Scientist: What surface of the target does this minibinder cover?

Colleague: The target is an ACP-like domain-containing protein from Moraxella, and the site spans an acidic loop, nearby hydrophobic side chains and several strands. Every structure and binding effect here is computed, not measured.

Scientist: The target sequence is: MKALKTIAPVLALGLAFAGTAHAQTMDARQADATATKVRQVTYQCNAGGRVTVNFGFNKHNLPTFAEARLGGKTRFLPINLAESDSMDTNFGDENSWNISTDALTLSNYHKSSLMVQDSDANIAYKNCRVVSTKRIKG

The binder starts as: EEELFKEADKILEDIDKDDESLGYTEEEKKKYKEEKKKAKKSKKKPKKPKKIITLEIILNYKGKTYIIKLEFNGNMDALYPQMEEALKEIIKLN

This is the structural model for those sequences.
Amino acid sequence: MKALKTIAPVLALGLAFAGTAHAQTMDARQADATATKVRQVTYQCNAGGRVTVNFGFNKHNLPTFAEARLGGKTRFLPINLAESDSMDTNFGDENSWNISTDALTLSNYHKSSLMVQDSDANIAYKNCRVVSTKRIKG
Amino acid sequence: EEELFKEADKILEDIDKDDESLGYTEEEKKKYKEEKKKAKKSKKKPKKPKKIITLEIILNYKGKTYIIKLEFNGNMDALYPQMEEALKEIIKLN
Repeated sequence: MKALKTIAPVLALGLAFAGTAHAQTMDARQADATATKVRQVTYQCNAGGRVTVNFGFNKHNLPTFAEARLGGKTRFLPINLAESDSMDTNFGDENSWNISTDALTLSNYHKSSLMVQDSDANIAYKNCRVVSTKRIKG
Repeated sequence: EEELFKEADKILEDIDKDDESLGYTEEEKKKYKEEKKKAKKSKKKPKKPKKIITLEIILNYKGKTYIIKLEFNGNMDALYPQMEEALKEIIKLN
């Protein structure tokens, strides 16, 4: 007997399984195209100093990307869906520049933490606090 | 078809409201935060244990019943793409 907890409004007998998404990071075009809101956050960090990050959020007020000038280049980092959970949000993958925040939403971005790793997994920015924010879009 | 996607969005929003019992315990959260504090003096980001559960959503479409299986790690961002792909497949079958 299989007892599953999630209640749907309809009960029935036919079974069909639909696709599984397991991408580690969202496609960059999708992350950009679905972002209806963008917020810029400037941090002061005990390691790395000052850094400014643009976060994109979709129609559900959930994050899709982080964009920042890192290592002399502007880097667009889509959300890493596989590594983001209820404890933190991750942008980019571990083999490239990547950004970690608290579990980020449109309601808490103004006070979320930040950690940035370079492509060699060295921490470039840490112990960061927000010093200003700016609405860019939406 | 658009009504199906709207129904699915409502289901996921309800899951979001009820998902506080899914994911990490307060003890696990506290332990991870302490490890992050220790990592502030190291060059490596701490790793957290991964938790993934399967959610099953039952939908009726054109007289047939479908069970959609979603992998949930506590982040709603991962659910919406999975649901969208599942709904596209259901539509394609009909």

Taking residues as the binder's unless we assign them to the target, what does Y32I/N60D/K69E/E71F do?

Colleague: It ranks worse than the start, which remains the current lead. Neither design settles into a reliable pose, so contacts cannot explain the difference.

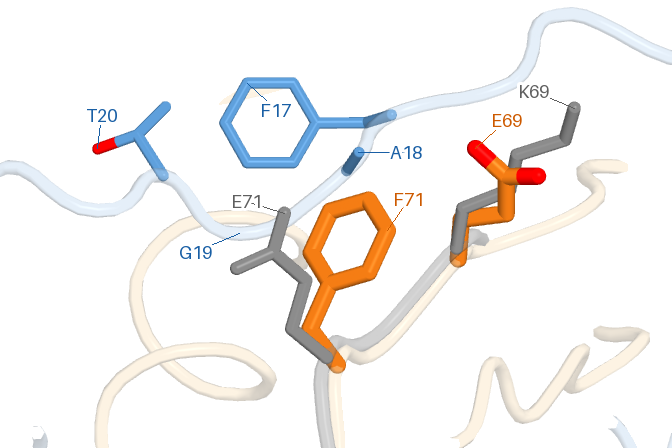
K69E/E71F near target Phe17 and Thr20, with old side chains gray, new ones orange and target residues blue. The close-ups each come from a single predicted structure, whose polar contacts are dashed; the text follows the consensus of the predictions, so the two can differ.

Scientist: What about K40D/I58P/M76R/D77T?

Colleague: That is a large predicted gain, and it becomes the current lead. The pose is now defined: in helix 3, Thr77 hydrogen-bonds to the backbone of target Pro63 and nestles against target Ile79 and Leu81, while Arg76 rests on target Leu62. Asp40 only grazes the target, and Pro58 makes no lasting contact. Threonine plausibly suits this greasy patch better than charged aspartate, though no swap is isolated.

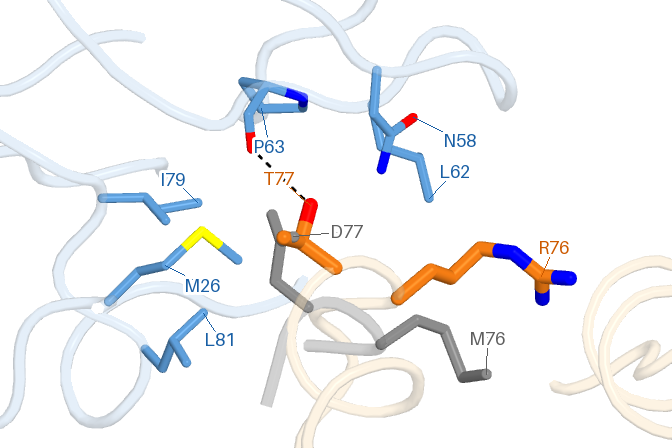
D77T/M76R beside target Leu62, Pro63, Ile79 and Leu81.

Scientist: How does K48T/P49W/Q82V/E84S fare?

Colleague: Predicted affinity falls sharply. Loop residue Lys48 forms salt bridges with target Asp85 and Asp88, which short, neutral threonine cannot replace. Ser84 also drops a hydrogen bond to target Gln30, so the cost may be shared.

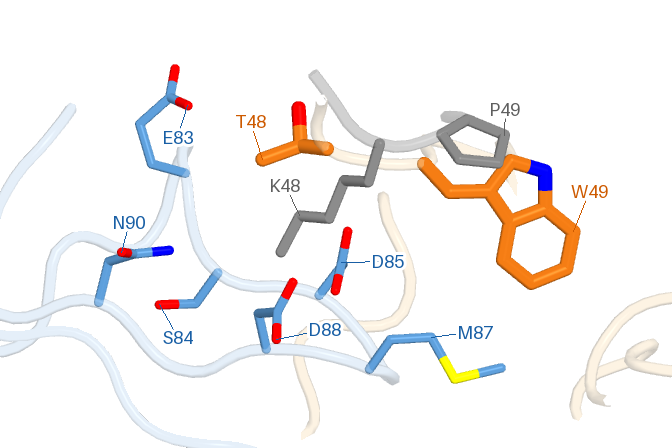
K48T/P49W near target Glu83, Asp85, Met87 and Asp88.

Scientist: And D19Y/K43G/K69I/A78S?

Colleague: This candidate comes out behind in the prediction. Tyr19 lacks the aspartate's hydrogen bond to target Ser86, strand 2 loses backbone bonds to target Leu11 and Leu13, and Ser78 gives up contact with target Phe17.

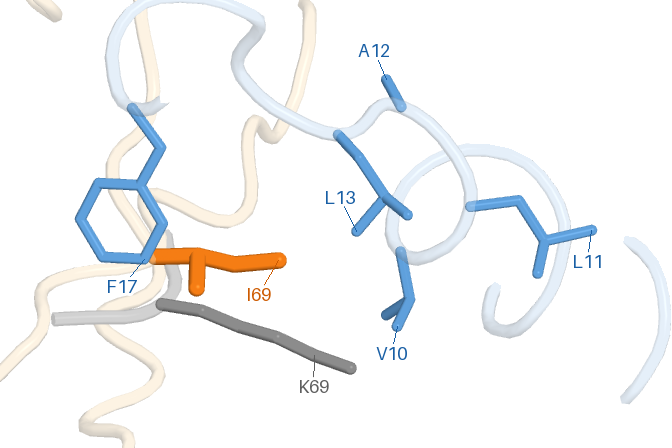
K69I near target Val10, Ala12, Leu13 and Phe17.

Scientist: What happens with L22N/N60T/K69T/A78S?

Colleague: It is inferior by the score. The binder shifts, and Asn22 settles against target Ser86, but Asp19 loses its bond there. Thr69 disengages, and positions 71, 73 and 78 all let go of target Phe17.

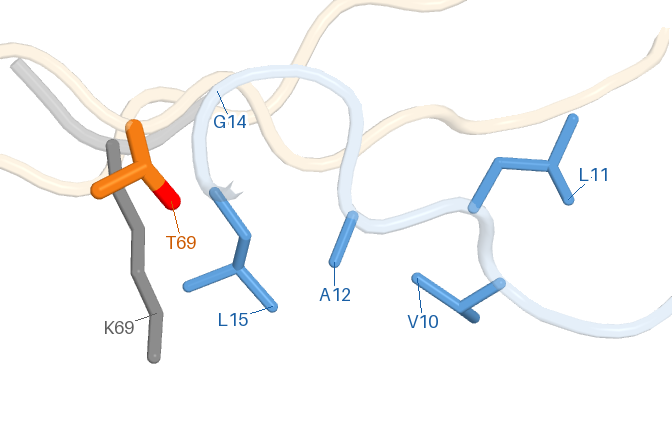
K69T near target Val10, Leu11 and Ala12.

Scientist: Where does D40N/K41E/T65N/E89W land?

Colleague: Far behind the current lead in the prediction. In an altered pose, the backbone of Asn40 bonds to target Lys126, but position 41 loses its backbone pairing with target Ile123. Added negative charge may suit this loop poorly, although Asp19, Lys48 and Ile67 lose hydrogen bonds too.

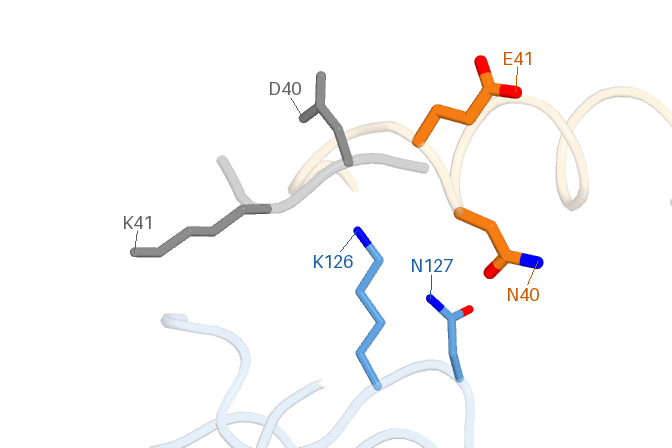
D40N/K41E near target Lys126 and Asn127, with the old binder laid onto the new pose.

Scientist: Suppose the swaps are D19N/E71M/F72K/E89D?

Colleague: The predicted loss is large. Even asparagine, close to aspartate in shape, fails to keep position 19 bonded to target Ser86. Strand 2 loosens from target Phe17, and Glu13 parts from target His60.

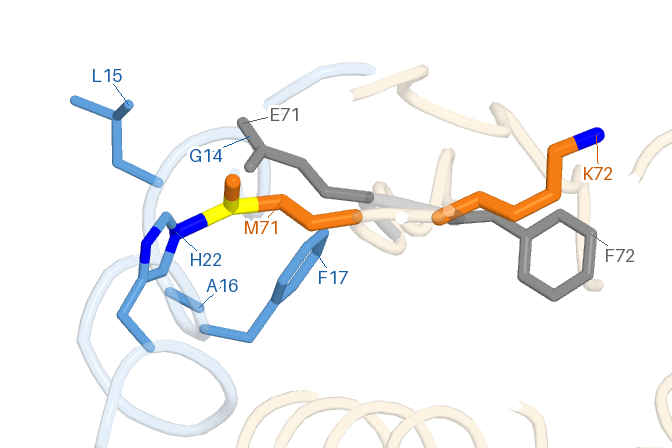
E71M/F72K near target Leu15, Ala16 and Phe17.

Scientist: What of K44M/K48H/G74S/Y80T?

Colleague: It ranks far worse. His48 hydrogen-bonds to target Asp85 but makes neither salt bridge, as expected of a mostly neutral side chain. The pose moves, and Thr80 loses the tyrosine's packing against target His60 and Leu62.

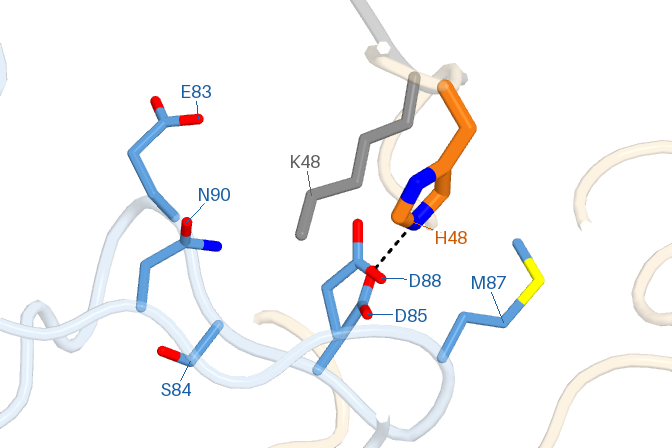
K48H beside target Asp85, Met87 and Asp88.

Scientist: How about I52L/T65I/F72M/G74M?

Colleague: Predicted affinity falls steeply. Met74 gains a backbone bond with target Ser86, but Asp19 loses its own bond to that serine. Leu52 and Met72 are still hydrophobic, yet neither keeps contact with target Phe17.

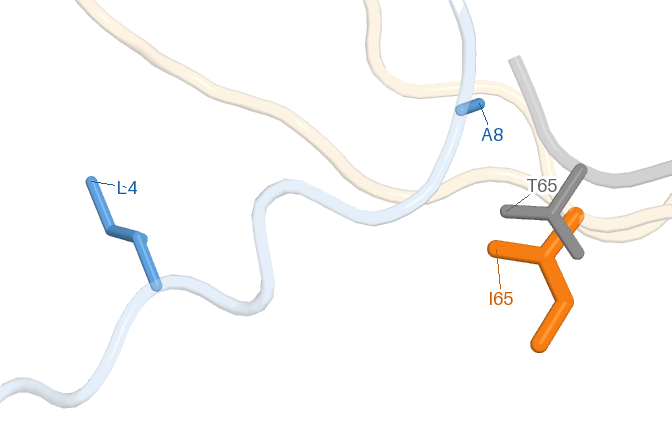
T65I near target Leu4 and Ala8.

Scientist: What does E28Q/K33M/K36D/A86I give?

Colleague: A predicted loss. Lys36 in helix 2 makes a salt bridge with target Asp88, bonds to target Ser100 and lies against target Met115. Aspartate does none of this, perhaps because the acidic surface repels it. The pose also shifts, while positions 28 and 33 stay off the interface.

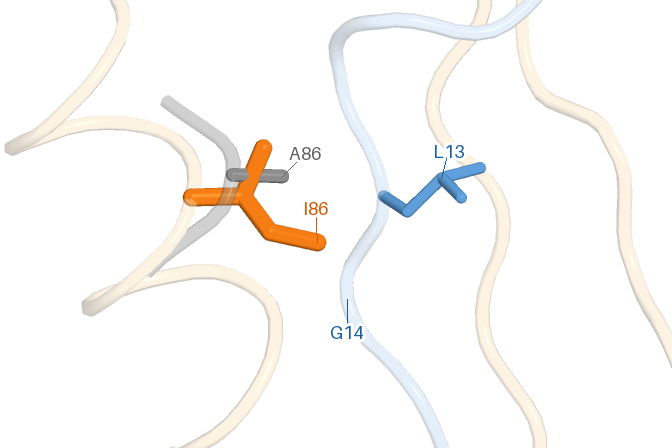
A86I beside target Leu13 and Gly14.

Scientist: And the candidate with I67M/G74Q/N75H/E85K?

Colleague: It is far inferior by the score. His75 touches more of the target than asparagine does, adding a hydrogen bond to target Thr89. However, the binder moves, and the backbone partner of position 67 changes from target Leu11 to Leu15. The local additions may come at the expense of the wider fit.

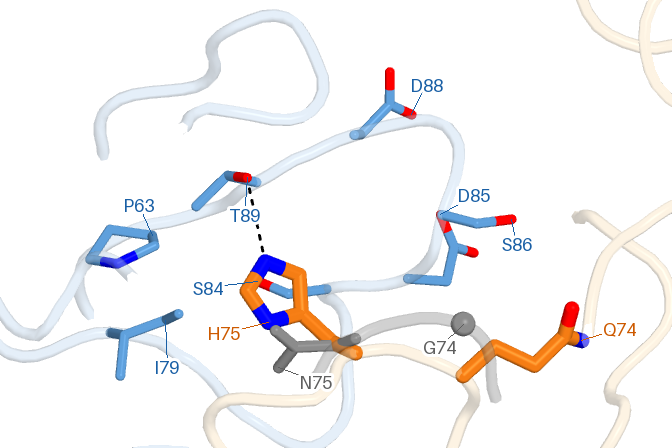
N75H/G74Q near target Pro63, Ser84, Asp85 and Thr89.

Scientist: How does Y32L/I67T/K69R/Q82R compare?

Colleague: It comes out far behind in the prediction. Tyr32 lies against target Met87 and hydrogen-bonds to target Asp88; leucine, lacking a hydroxyl, keeps only the methionine contact. Positions 67 and 69 also lose their backbone bonds to the target.

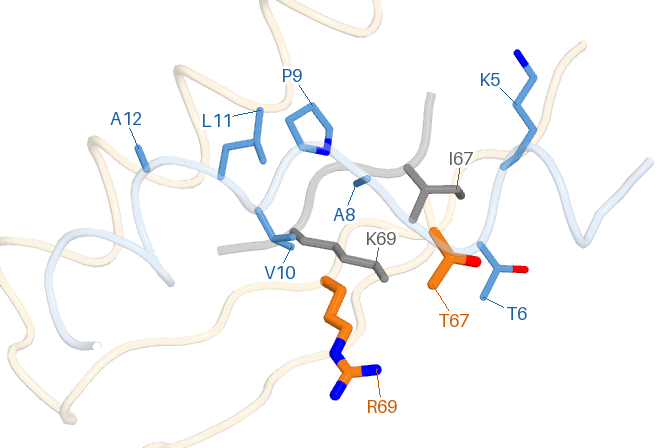
K69R/I67T near target Val10, Leu11 and Ala12.

Scientist: What follows from K33V/K45E/A78G/Y80Q?

Colleague: A large predicted loss. Lys45 bonds to target Asn90 and rests on target Met115 and Gln117, whereas glutamate puts a negative charge near target Asp88, probably causing repulsion. In the shifted pose, Gly78 and Gln80 also give up packing, although Gln80 bonds to target His60.

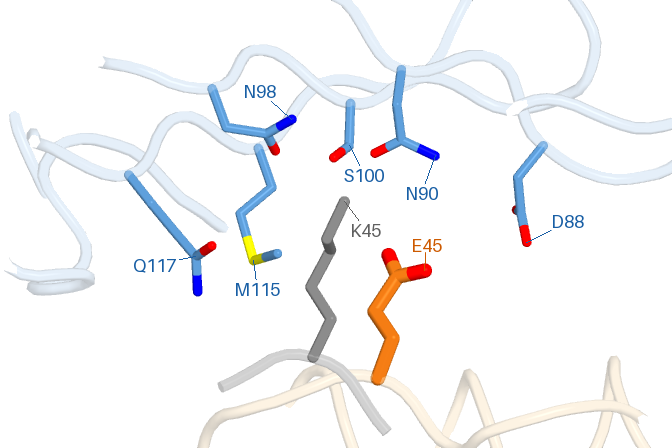
K45E near target Asp88, Asn90, Met115 and Gln117.

Scientist: What about D40Q/K50S/N73Q/T77L?

Colleague: That ranks far worse, with no dependable pose. In the current lead, Lys50 pairs with target Glu83, while Asn73 and Thr77 bond to the target's backbone. Leucine lacks threonine's hydroxyl, but without a pose the cause stays uncertain.

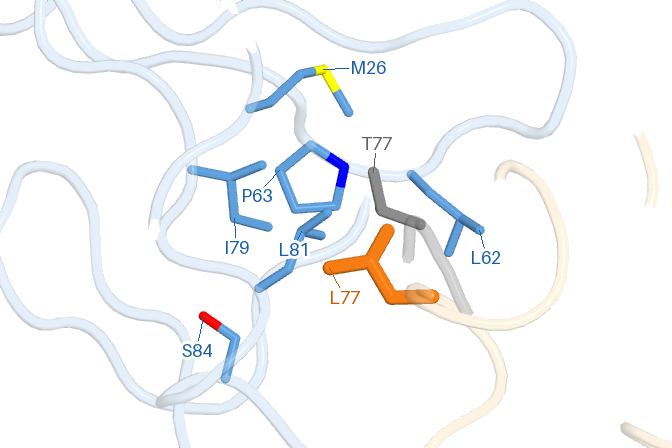
T77L near target Pro63, Ile79 and Leu81.

Scientist: And Y24N/I52W/K69T/P81L?

Colleague: Predicted affinity rises, and this candidate becomes the current lead. Binder Leu81 fits against target Met26 and Leu81, which proline only brushes, and Asn24 trades packing on target Met87 for a hydrogen bond to target Ser86. The pose shifts, Trp52 and Thr69 touch only lightly, and Glu13 leaves target His60. Fuller hydrophobic packing may outweigh those losses, but the four swaps carry forward together.

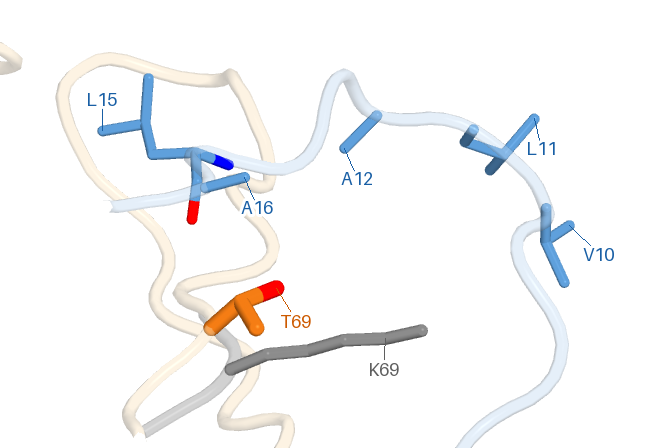
K69T near target Val10, Ala12, Leu15 and Ala16.

Scientist: From there, what does K29I/E71D/N75S/A86E do?

Colleague: It is much inferior by the score. The pose changes, and Ser75 loses the asparagine's bond to the backbone of target Leu81, perhaps for lack of reach. Ala86 sits against target Phe17, a nonpolar contact that glutamate does not keep.

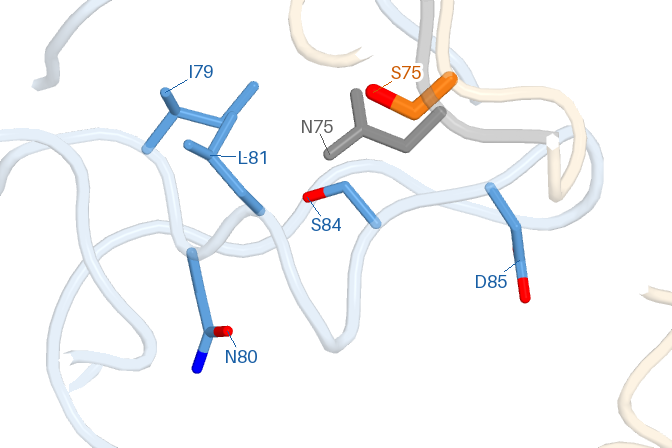
N75S beside target Leu81 and Ser84.

Scientist: How does D19Q/D40E/N73D/E89A turn out?

Colleague: Predicted affinity falls a long way. Asn73 bonds to the backbone of target Ala82 and Ser84; aspartate lacks its amide donor and brings a like charge close to target Asp85. Gln19's position also loses the bond to target Ser86, and Lys50 its salt bridge.

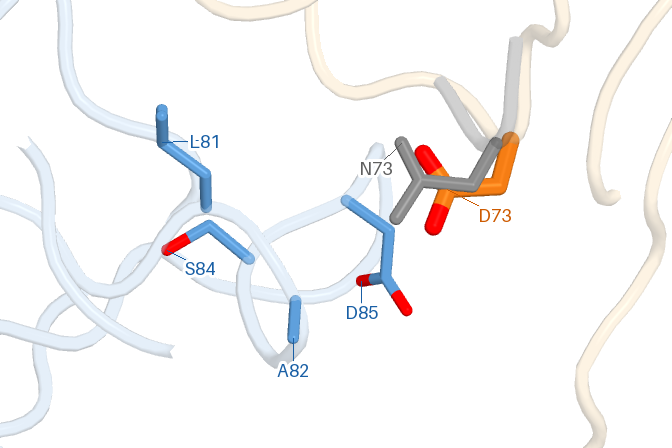
N73D near target Ala82, Ser84 and Asp85.

Scientist: What is the result of K37R/K48L/L81Y/E85Q?

Colleague: It ranks much worse. Leu48 still lies against target Asp85 and Met87, but the salt bridges and hydrogen bonds disappear, suggesting that bulk cannot replace lysine's charge. Tyr81 adds contact with target Gln30, while backbone bonds from positions 37, 39 and 41 are lost.

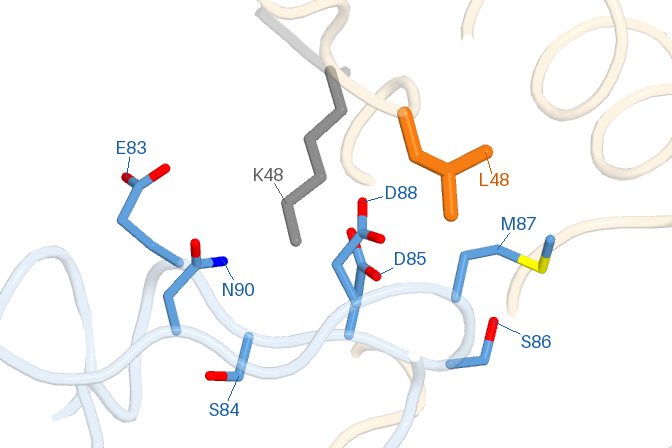
K48L beside target Glu83, Asp85, Met87 and Asp88.

Scientist: And D18L/N24Y/R76M/T77V?

Colleague: The prediction puts it far behind. Val77 keeps the hydrophobic packing but lacks the hydroxyl to bond with the backbone of target Pro63. Met76 still rests on target Leu62, and position 24 switches its hydrogen bond from target Ser86 to Asp85. The missing hydroxyl is a plausible cause, though not an isolated one.

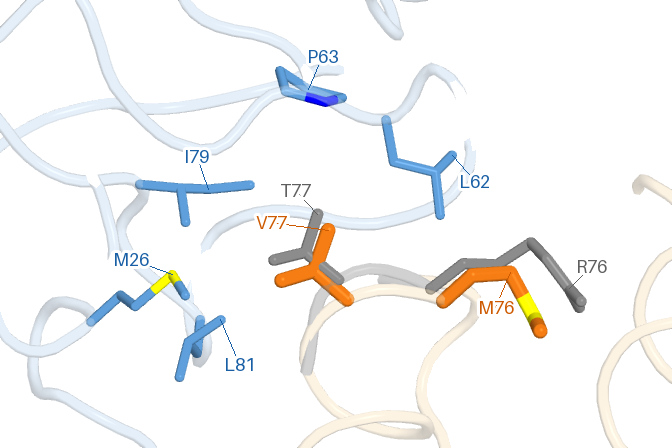
T77V/R76M near target Leu62, Pro63, Ile79 and Leu81.

Scientist: Which design is best overall?

Colleague: The one combining K40D/I58P/M76R/D77T with Y24N/I52W/K69T/P81L. It ranks far better than the start and has a confidently predicted interface.

Its sequence is: EEELFKEADKILEDIDKDDESLGNTEEEKKKYKEEKKKADKSKKKPKKPKKWITLEIPLNYKGKTYIITLEFNGNRTALYLQMEEALKEIIKLN

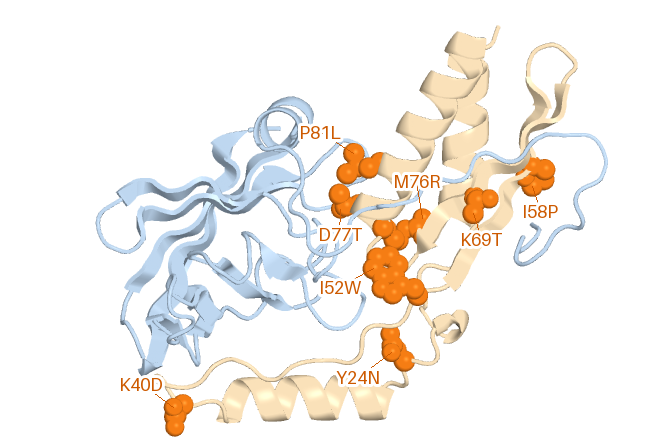
The whole final complex, with the target pale blue, the binder pale orange and side chains that differ from the start as orange spheres.

Scientist: So what does this target want from a binder?

Colleague: Because the swaps come in groups, each preference is an inference. On the hydrophobic patch formed by target Met26, Leu62, Ile79 and Leu81, the predictions favor a helix carrying Arg76, Thr77, Ala78, Tyr80 and Leu81. Threonine seems especially apt, since it both packs and hydrogen-bonds.

Around the acidic loop, at target Glu83, Asp85 and Asp88, they favor lysines at binder positions 36, 45, 48 and 50, together with Tyr32. Neutral Asn73 and Asn75 bond to that loop's backbone, and Asp19 and Asn24 hold target Ser86. The binder's backbone at 37, 39 and 41 secures target Lys126 and Ile123.

The predictions disfavor acidic residues at 36, 45 and 73, an uncharged side chain at 48, and removing the hydroxyl at 77 or the ring at 80. Candidates that add a contact while disrupting much of this network generally rank worse.